# Reading a nanobody's grip on a helical kinase surface

Target, a putative kinase from Paracoccaceae: MIDWTQVDEMKLEMGTGFNEVVSMFLDEVGEVIARLESGADPETLGADLHFLKGATLNLGFSDFADMCESGERLVQQDRGDAVDIDALLVCYRASREVFCARLALNAA

Starting binder, a nanobody, numbered sequentially along its chain: DVQLVESGGGLVQPGGSLRLSCAYSGSVLLIKRMDWYRQAPGKERELVAGIEIGTGTEADSTNYADSVKGRFTISRDSAKNTVYLQMNSLKPEDTAVYYCNADLSYRYWSRDYWGQGTQVTVSS

Predicted starting complex, target first:
Amino acid sequence: MIDWTQVDEMKLEMGTGFNEVVSMFLDEVGEVIARLESGADPETLGADLHFLKGATLNLGFSDFADMCESGERLVQQDRGDAVDIDALLVCYRASREVFCARLALNAA
Amino acid sequence: DVQLVESGGGLVQPGGSLRLSCAYSGSVLLIKRMDWYRQAPGKERELVAGIEIGTGTEADSTNYADSVKGRFTISRDSAKNTVYLQMNSLKPEDTAVYYCNADLSYRYWSRDYWGQGTQVTVSS
């Protein structure tokens, strides 16, 4: 679900800036997720999935990022209507919960 | 969200000077480049000056549009998260809305951000 090696590498690279950078990615991702929750727009879905894939790969959300990549391929094939938005949202919420719980333990 | 806030615009006579500021939020570790653009009425937005943030031992690298070389200087103060555009020897053709742009990237992700713009008017 989460690639913790990726997260650890980001923490090493960012140093004291790690929490600020993570918070930025969670906020940026959260804005896009909110758009999807309000209803996917066929004109922006491909770009949104591409953005989510890259941002969540940096956070180590490997399962979610794989779903974003698969969805992006469907949009490229003019099959954006086949993208399972509900499954994406479920995976995102599960990934975010596990991620944030682990970071809260490490901050304590 | 990353936010960029420009300031320092105004009305100035030909030959005068202004210093624009762009304050940015977020980690400088993600900012790869800061640019100033301008857009005059009825024209396309054009690059004015840019600064590529140096990494490790490398110094920052700057570039300028031909129309402003020798008159404008881009600089940054990393301690204050601010990029400046010093504009000297201003001409009427420099009249435009000036925009700050920041290009952020890390591994699999990149995005640019724009400020709201600040008006510069060069007139008698």
């Amino acid at each position: 679900m989460i690639d913790w090696t990726q997260v650890d590498e980001m923490k090493l690279e960012m140093g004291t800036g790690f929490n600020e950078v993570v918070s930025m990615f969670l906020d940026e991702v959260g804005e896009v997720i909110a758009r999807l929750e309000s209803g996917a727009d066929p004109e922006t879905l491909g770009a949104d999935l591409h953005f989510l894939k890259g941002a969540t790969l940096n956070l180590g959300f490997s399962d979610f990022a794989d779903m974003c990549e698969s969805g992006e391929r469907l949009v490229q094939q003019d099959r954006g209507d086949a993208v399972d938005i509900d499954a994406l949202l479920v995976c995102y919420r599960a990934s975010r919960e596990v991620f944030c719980a682990r970071l809260a333990l490490n901050a304590a | 969200d990353v936010q960029l806030v420009e300031s320092g615009g105004g009305l100035v006579q030909p030959g005068g000077s202004l210093r624009l500021s762009c304050a940015y939020s977020g980690s400088v570790l993600l900012i790869k480049r800061m640019d100033w653009y301008r857009q005059a009425p009825g024209k396309e937005r054009e690059l004015v000056a840019g600064i590529e943030i140096g990494t490790g031992t490398e110094a920052d690298s700057t570039n300028y549009a031909d129309s402003v070389k020798g008159r404008f200087t881009i600089s940054r103060d990393s301690a204050k998260n601010t990029v400046y555009l010093q504009m000297n020897s201003l001409k009427p053709e420099d009249t435009a809305v000036y925009y700050c742009n920041a290009d952020l990237s890390y591994r699999y992700w990149s995005r640019d951000y724009w400020g709201q713009g600040t008006q510069v008017t060069v007139s008698s």

Every structure and every binding outcome described here comes from computation, not from measurement.

## The tip of CDR3

Does Asp103Asn/Arg107Gly make this binder a weaker binder of the target? Yes, it is predicted to be weaker, so the starting design remains the current lead. Both positions lie in CDR3. Residue 103 has no steady target contact before or after. Arg107 forms salt bridges with the target's Glu9 and Glu13 and a hydrogen bond to its Gln6; Gly107 only grazes target Asn58. The likely reason is that glycine has no side chain to answer those acidic residues.

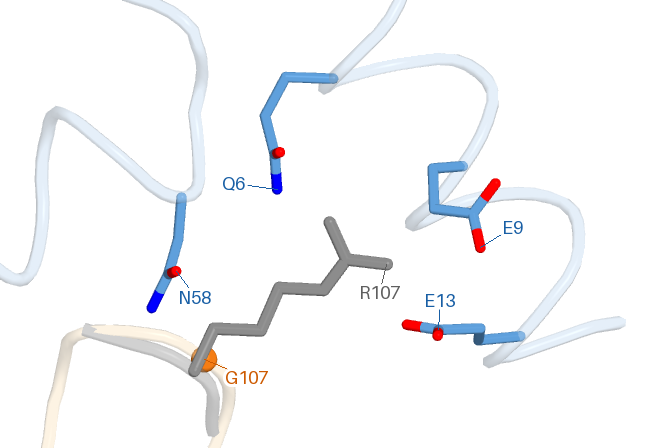
Close-up of Arg107Gly, with the old side chain gray, the new one orange and target residues Gln6, Glu9, Glu13 and Asn58 blue. In every panel, a dashed line is a polar contact in that particular model; some don't hold up in repeat predictions, and the text doesn't count them.

Is the Arg107Asn/Tyr108His variant a poorer binder of the target than the current lead? Yes, a poorer binder by prediction, and the lead stands. In CDR3, Asn107 gives up the arginine's salt bridges to target Glu9 and Glu13, leaving slight contact with Gln6 and Asn58. His108 still rests on the target's Gly54 and Leu57 but loses Tyr108's contact with Asn58, including a backbone hydrogen bond. Asparagine's lack of charge probably contributes, though the two edits are not separated.

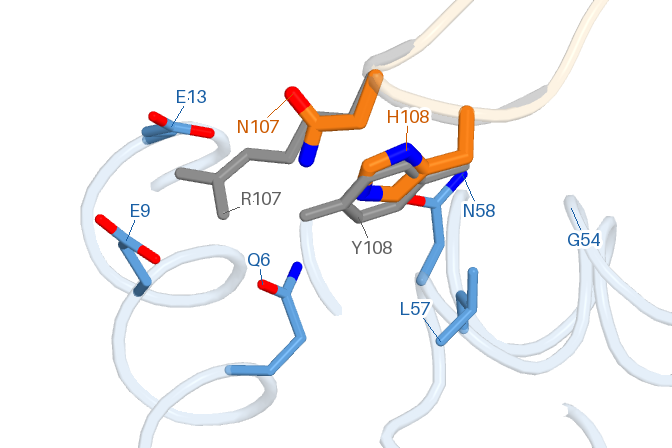
Close-up of Tyr108His and Arg107Asn, with target residues Gln6, Glu9, Glu13, Gly54, Leu57 and Asn58.

## CDR1 alongside CDR3

Would the Gly26Leu/Ser27Gly variant bind the target weaker than the current lead, or stronger? Stronger, most likely, and both edits carry forward into a new lead. These CDR1 residues start with only light contact: Gly26 near target Glu20, Ser27 near Glu20 and Val21. Leu26 now lies against target Glu20 and Met24, while the backbone of Gly27 hydrogen-bonds to Glu20. A plausible reason is the added greasy surface of leucine beside Met24.

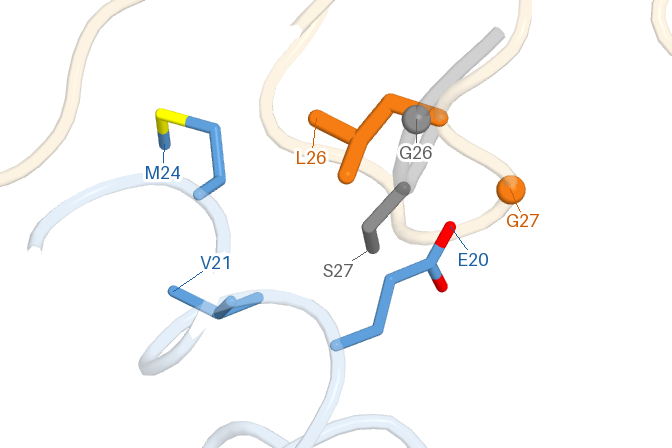
Close-up of Gly26Leu and Ser27Gly, with target residues Glu20, Val21 and Met24.

Indicate whether Tyr106His/Arg107Phe raises, lowers, or preserves binding to the target. It lowers predicted binding by a large margin, and the lead is unchanged. In CDR3, Tyr106 sits among target Met10, Glu13, Met14, Phe25 and Asn58, with hydrogen bonds to Glu13 and, through its backbone, Asn58. Arg107 pairs with Glu9 and Glu13. The variant has no reliable placement on the target, so its new contacts cannot be read. Losing the positive charge at 107 may be part of the cause.

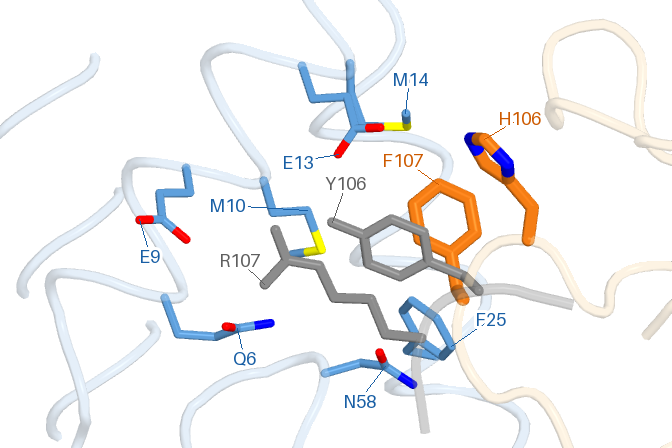
Close-up of Tyr106His and Arg107Phe, with target residues Gln6, Glu9, Met10, Glu13, Met14, Phe25 and Asn58.

Evaluate how Leu26Arg/Tyr108His affects this binder compared with the current lead. It probably matches the lead, which is kept. In CDR1, Arg26 trades leucine's contact with target Glu20 for a salt bridge there, adds another to Asp27, hydrogen-bonds to Ser23 and still touches Met24. In CDR3, His108 keeps Tyr108's backbone hydrogen bond to target Asn58 and its contact with Gly54 and Leu57. The contacts alone would suggest a gain, and they do not explain why none is predicted.

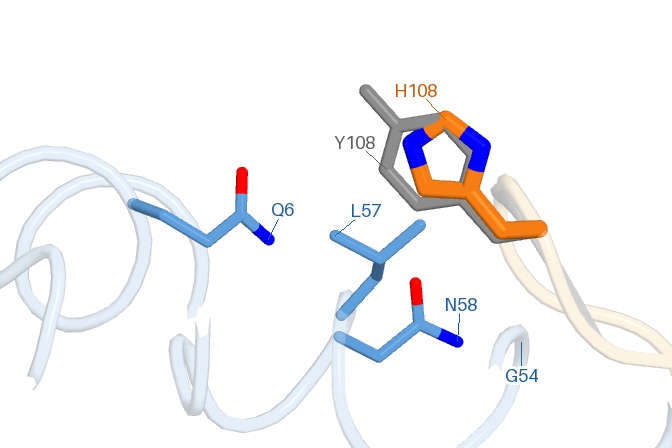
Close-up of Tyr108His, with target residues Gln6, Gly54, Leu57 and Asn58.

If Tyr106Val/Tyr108Leu were made, would binding to the target suffer? Yes, predicted binding would suffer badly, and the lead stays. Both CDR3 tyrosines touch target Asn58; Tyr106 also reaches Met10, Glu13, Met14 and Phe25, and Tyr108 reaches Gly54 and Leu57. With valine and leucine in their place, the model finds no dependable position for the binder. One inference is that these smaller side chains, without rings or hydroxyls, cannot replace the pair.

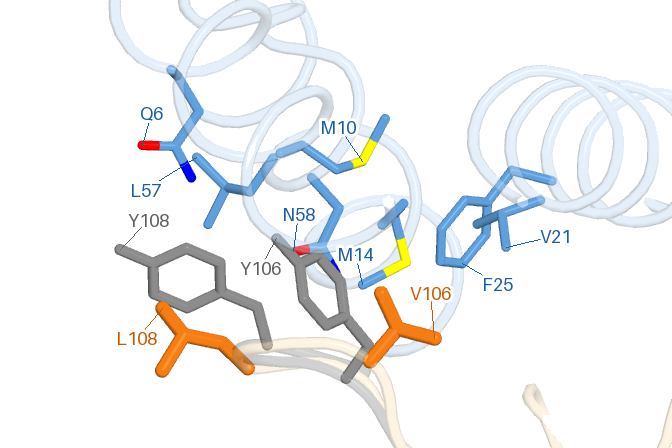
Close-up of Tyr106Val and Tyr108Leu, with target residues Gln6, Met10, Met14, Val21, Phe25, Leu57 and Asn58.

Does Gly27Tyr/Tyr108Trp make this binder a weaker binder of the target? Yes, weaker by prediction, so neither edit is kept. In CDR1, Tyr27 lies against target Val21 but loses Gly27's backbone hydrogen bond to Glu20. In CDR3, Trp108 keeps Gly54, Leu57 and Asn58 and adds Gln6, yet loses Tyr108's backbone hydrogen bond to Asn58. The extra contact perhaps does not repay the two lost hydrogen bonds.

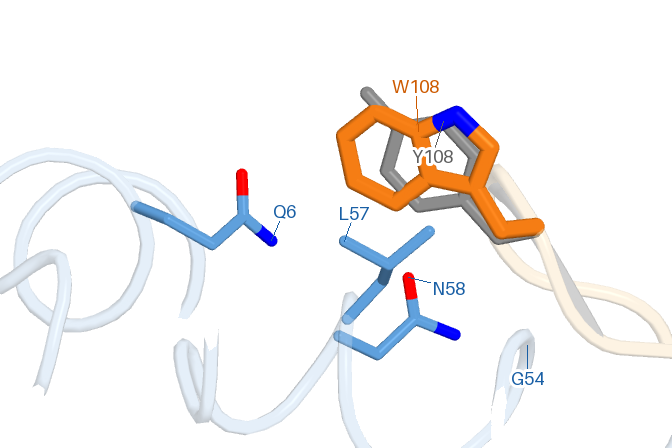
Close-up of Tyr108Trp, with target residues Gln6, Gly54, Leu57 and Asn58.

Is the Tyr108Met/Tyr113Val variant a poorer binder of the target than the current lead? Yes, a far poorer binder by prediction, and the lead is retained. Both edits are in CDR3. Met108 holds only target Leu57, where Tyr108 also touches Gly54 and Asn58 and hydrogen-bonds to Asn58 through its backbone. Tyr113 hydrogen-bonds to target Glu28; Val113 makes no steady contact. Valine's inability to form a side-chain hydrogen bond may matter, but the edits come together.

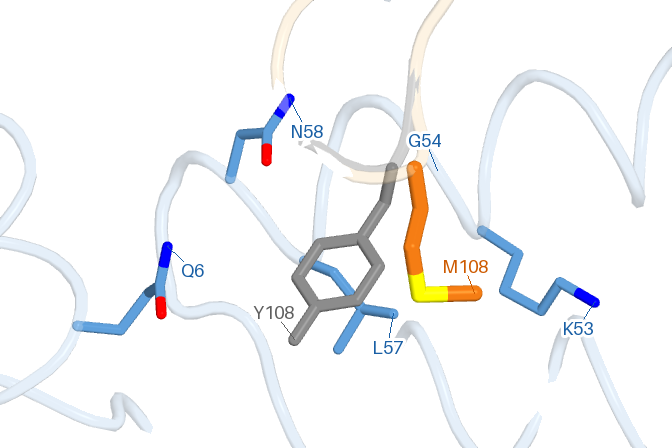
Close-up of Tyr108Met, with target residues Gln6, Lys53, Gly54, Leu57 and Asn58.

Would the Tyr108Trp/Arg111Met variant bind the target weaker than the current lead, or stronger? Weaker, most likely, so the lead does not change. In CDR3, Trp108 again adds target Gln6 while losing the backbone hydrogen bond to Asn58. Arg111 has a salt bridge with target Glu28; Met111 turns instead to Phe51. The lost hydrogen bond at 108 is one possible reason, although the effect of Met111 cannot be separated.

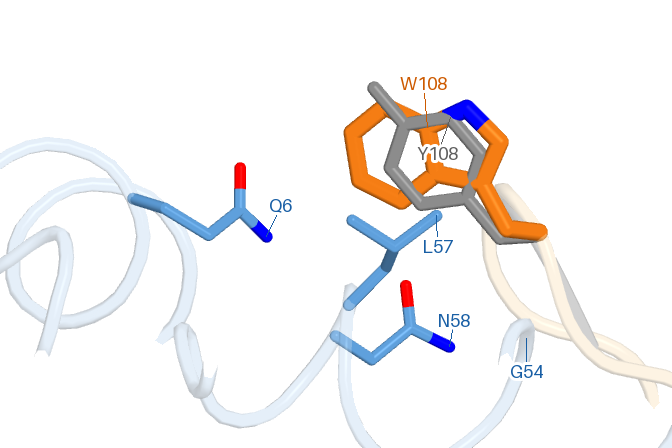
Close-up of Tyr108Trp, with target residues Gln6, Gly54, Leu57 and Asn58.

Indicate whether Gly27Pro/Arg111His raises, lowers, or preserves binding to the target. It raises predicted binding, and both edits join the lead. In CDR1, Pro27 gives up glycine's backbone hydrogen bond to target Glu20 but lies against Glu20, Val21 and Met24. In CDR3, His111 swaps Arg111's salt bridge with target Glu28 for contact with the aromatic Phe51. Proline's nonpolar surface probably suits Val21 and Met24, but the gain belongs to the pair as tested.

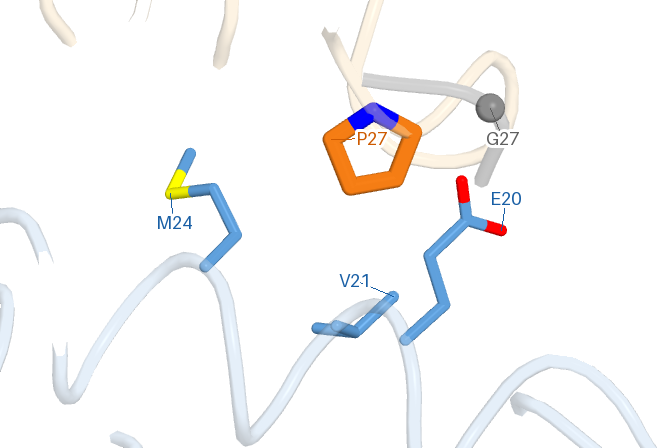
Close-up of Gly27Pro, with the old binder laid onto the new pose and target residues Glu20, Val21 and Met24.

Evaluate how Pro27Asn/Tyr108Asp affects this binder compared with the current lead. It probably underperforms the lead by a wide margin, and is set aside. In CDR1, Asn27 keeps only faint contact with target Gly17, Glu20 and Val21, where Pro27 rests firmly on Glu20, Val21 and Met24. In CDR3, Asp108 has no steady contact, losing Gly54, Leu57 and Asn58. Small polar side chains seem a poor exchange for proline and an aromatic ring here.

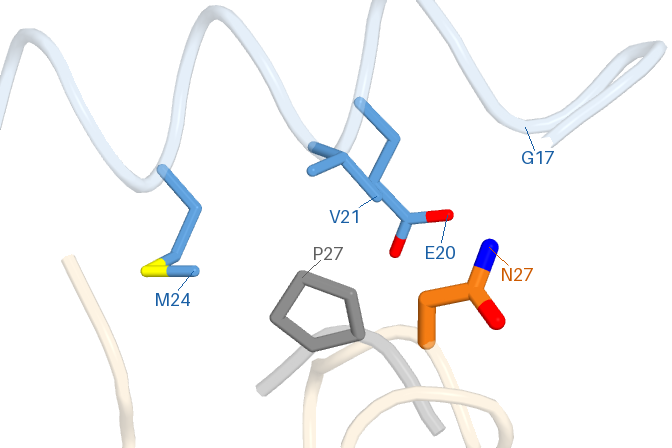
Close-up of Pro27Asn, with target residues Gly17, Glu20, Val21 and Met24.

## The aromatic core of CDR3

If Tyr106Thr/Trp109Gln were made, would binding to the target suffer? Yes, predicted binding would suffer severely, and the lead holds. Tyr106 occupies the site formed by target Met10, Glu13, Met14, Phe25 and Asn58. Its CDR3 neighbor Trp109 covers Met24, Phe25, Phe51, Gly54 and Ala55. The variant settles into no trustworthy pose. A fair inference is that removing two large aromatic side chains strips away too much nonpolar contact.

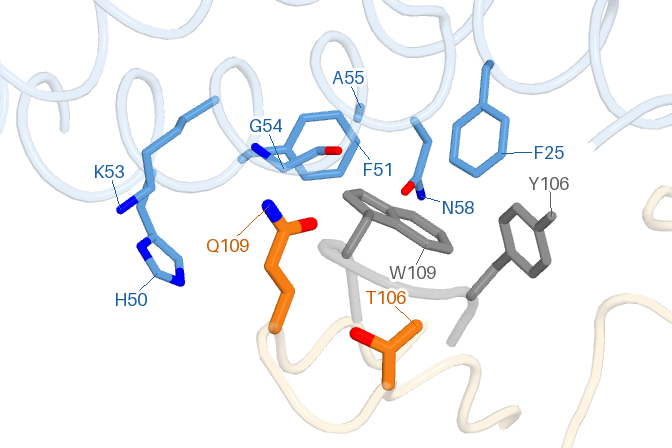
Close-up of Tyr106Thr and Trp109Gln, with the variant laid onto the earlier design's pose and target residues Phe25, His50, Phe51, Lys53, Gly54, Ala55 and Asn58.

Does Tyr108Arg/His111Ser make this binder a weaker binder of the target? Yes, much weaker by prediction, so the lead is untouched. Both edits are in CDR3. Tyr108 contacts target Gly54, Leu57 and Asn58, and His111 contacts Phe51. No definite arrangement emerges for Arg108 or Ser111. Losing both aromatic side chains may be to blame, but the separate costs are unknown.

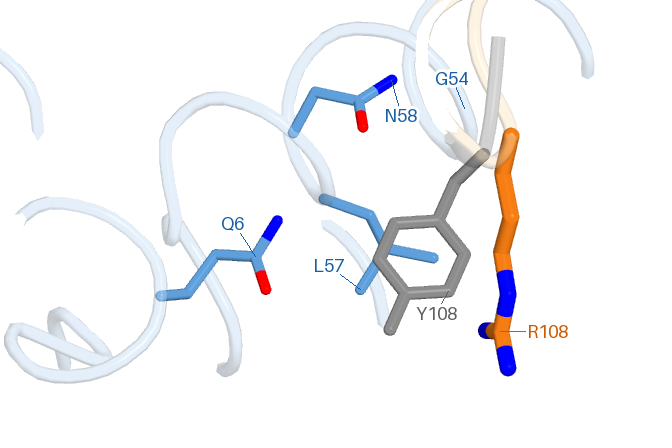
Close-up of Tyr108Arg, with target residues Gln6, Gly54, Leu57 and Asn58.

## Both loops together

Is the Leu29Phe/Leu30Val variant a poorer binder of the target than the current lead? Yes, a far poorer binder by prediction, and it is not adopted. In CDR1, Phe29 keeps leucine's contact with target Met14 and adds Glu13. Val30 keeps Val21 but exchanges Phe25 for Met24. These modest shifts do not account for so large a drop.

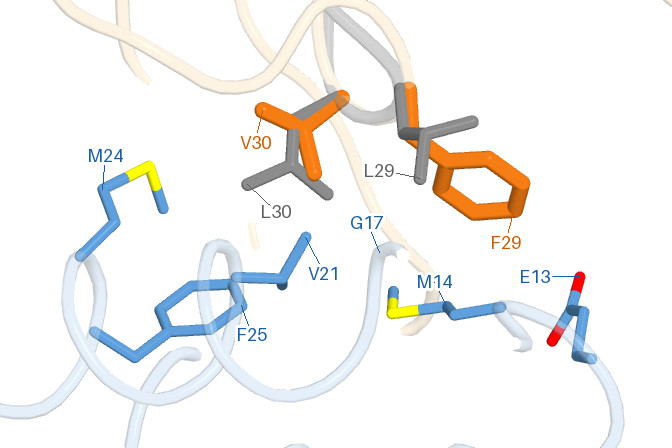
Close-up of Leu30Val and Leu29Phe, with target residues Glu13, Met14, Gly17, Val21, Met24 and Phe25.

Would the Arg107Lys/Tyr113Met variant bind the target weaker than the current lead, or stronger? Far weaker, most likely, and the lead remains. In CDR3, Lys107 keeps the salt bridge with target Glu9 but loses the one with Glu13 and all contact with Gln6. Met113 drops Tyr113's hydrogen bond to target Glu28. Methionine cannot supply that polar contact, which may add to the loss at 107.

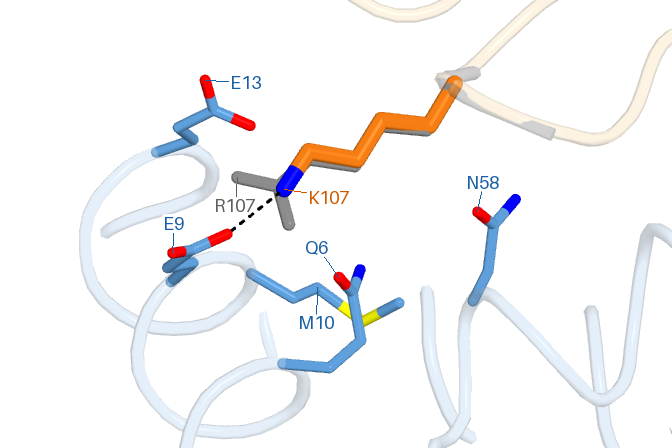
Close-up of Arg107Lys, with target residues Gln6, Glu9, Met10, Glu13 and Asn58.

Indicate whether Tyr106Trp/Tyr108Gly raises, lowers, or preserves binding to the target. It lowers predicted binding greatly, leaving the lead in place. In CDR3, Trp106 still touches target Glu13, Met14 and Asn58, but loses Met10, Phe25 and both of Tyr106's hydrogen bonds. Gly108 makes no steady contact. The absence of a side chain at 108 is a likely contributor.

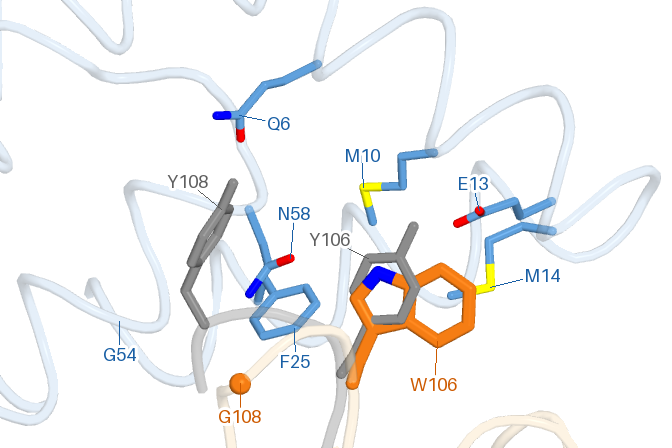
Close-up of Tyr106Trp and Tyr108Gly, with target residues Gln6, Met10, Glu13, Met14, Phe25, Gly54 and Asn58.

Evaluate how Leu26Ala/Tyr106Lys affects this binder compared with the current lead. It probably underperforms the lead by far, and is dropped. In CDR1, Leu26 by now only brushes target Glu20, and Ala26 touches nothing steadily. In CDR3, Lys106 forms a salt bridge with Glu13 and keeps the backbone hydrogen bond to Asn58, but abandons Met10, Met14 and Phe25. A charged chain is probably a poor match for those nonpolar neighbors.

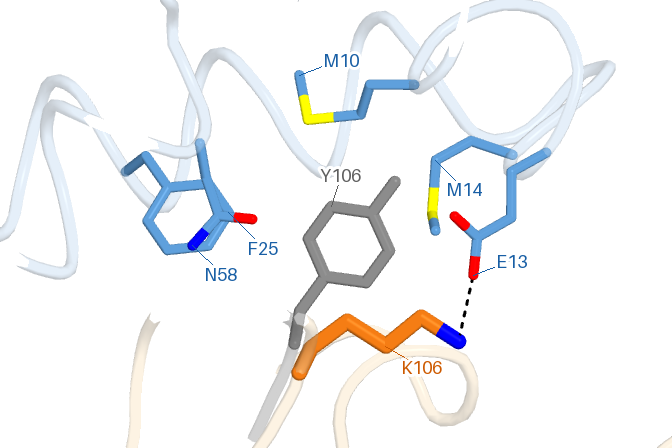
Close-up of Tyr106Lys, with target residues Met10, Glu13, Met14, Phe25 and Asn58.

If Leu30Phe/Tyr106Val were made, would binding to the target suffer? Yes, predicted binding would suffer heavily, and the lead stands. In CDR1, Phe30 keeps target Val21 but loses Phe25. In CDR3, Val106 keeps Phe25 and the backbone hydrogen bond to Asn58, but loses Met10, Met14 and the side-chain hydrogen bond to Glu13. Valine is probably too small to fill tyrosine's place.

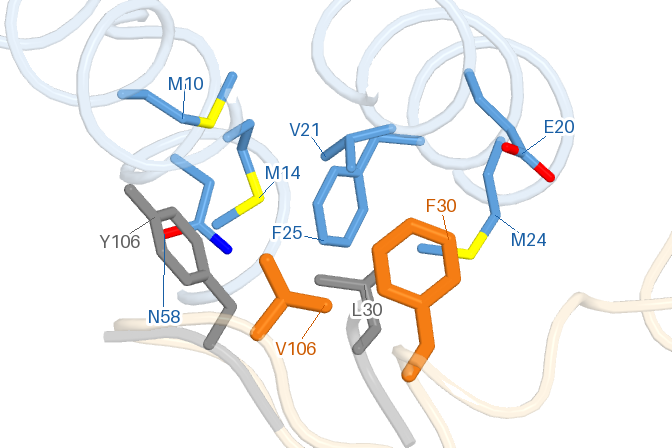
Close-up of Tyr106Val and Leu30Phe, with target residues Met10, Met14, Glu20, Val21, Met24, Phe25 and Asn58.

The overall best design is therefore the lead carrying Gly26Leu, Ser27Pro and Arg111His relative to the start, and it is predicted to bind far more strongly than the starting binder: DVQLVESGGGLVQPGGSLRLSCAYSLPVLLIKRMDWYRQAPGKERELVAGIEIGTGTEADSTNYADSVKGRFTISRDSAKNTVYLQMNSLKPEDTAVYYCNADLSYRYWSHDYWGQGTQVTVSS

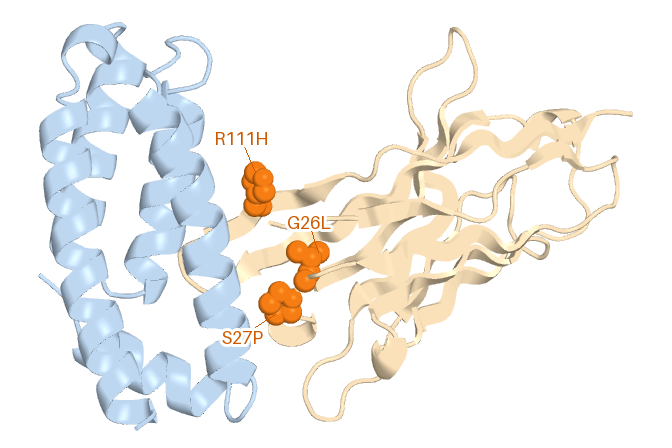
The whole final complex, with the target pale blue, the binder pale orange and the side chains that differ from the start shown as orange spheres.

## What this target wants from a binder

The predictions favor a CDR3 built around Tyr106, Arg107, Tyr108 and Trp109. Position 106 calls for tyrosine, which combines a ring for target Met10, Met14 and Phe25 with a hydrogen bond to Glu13; every replacement tried does far worse, though always beside another edit. Position 107 favors arginine, facing Glu9 and Glu13. At 108, tyrosine is the safest choice. Histidine is tolerated in one pairing, tryptophan does worse in both of its pairings, and the nonaromatic replacements come with large losses. Trp109 and Tyr113 also look worth keeping, on thinner evidence.

In CDR1, the predictions favor nonpolar surface near target Val21 and Met24: proline at 27, with leucines kept at 29 and 30. Leucine at 26 arrives with a gain, but arginine there looks comparable in one pairing. At 111, histidine beside Phe51 appears in the best design, so the salt bridge to Glu28 seems dispensable in that setting.

What to avoid is stripping the aromatic side chains from CDR3, or removing the positive charge at 107. Since every step changes two residues, these lessons rest on patterns across pairs, not on isolated effects.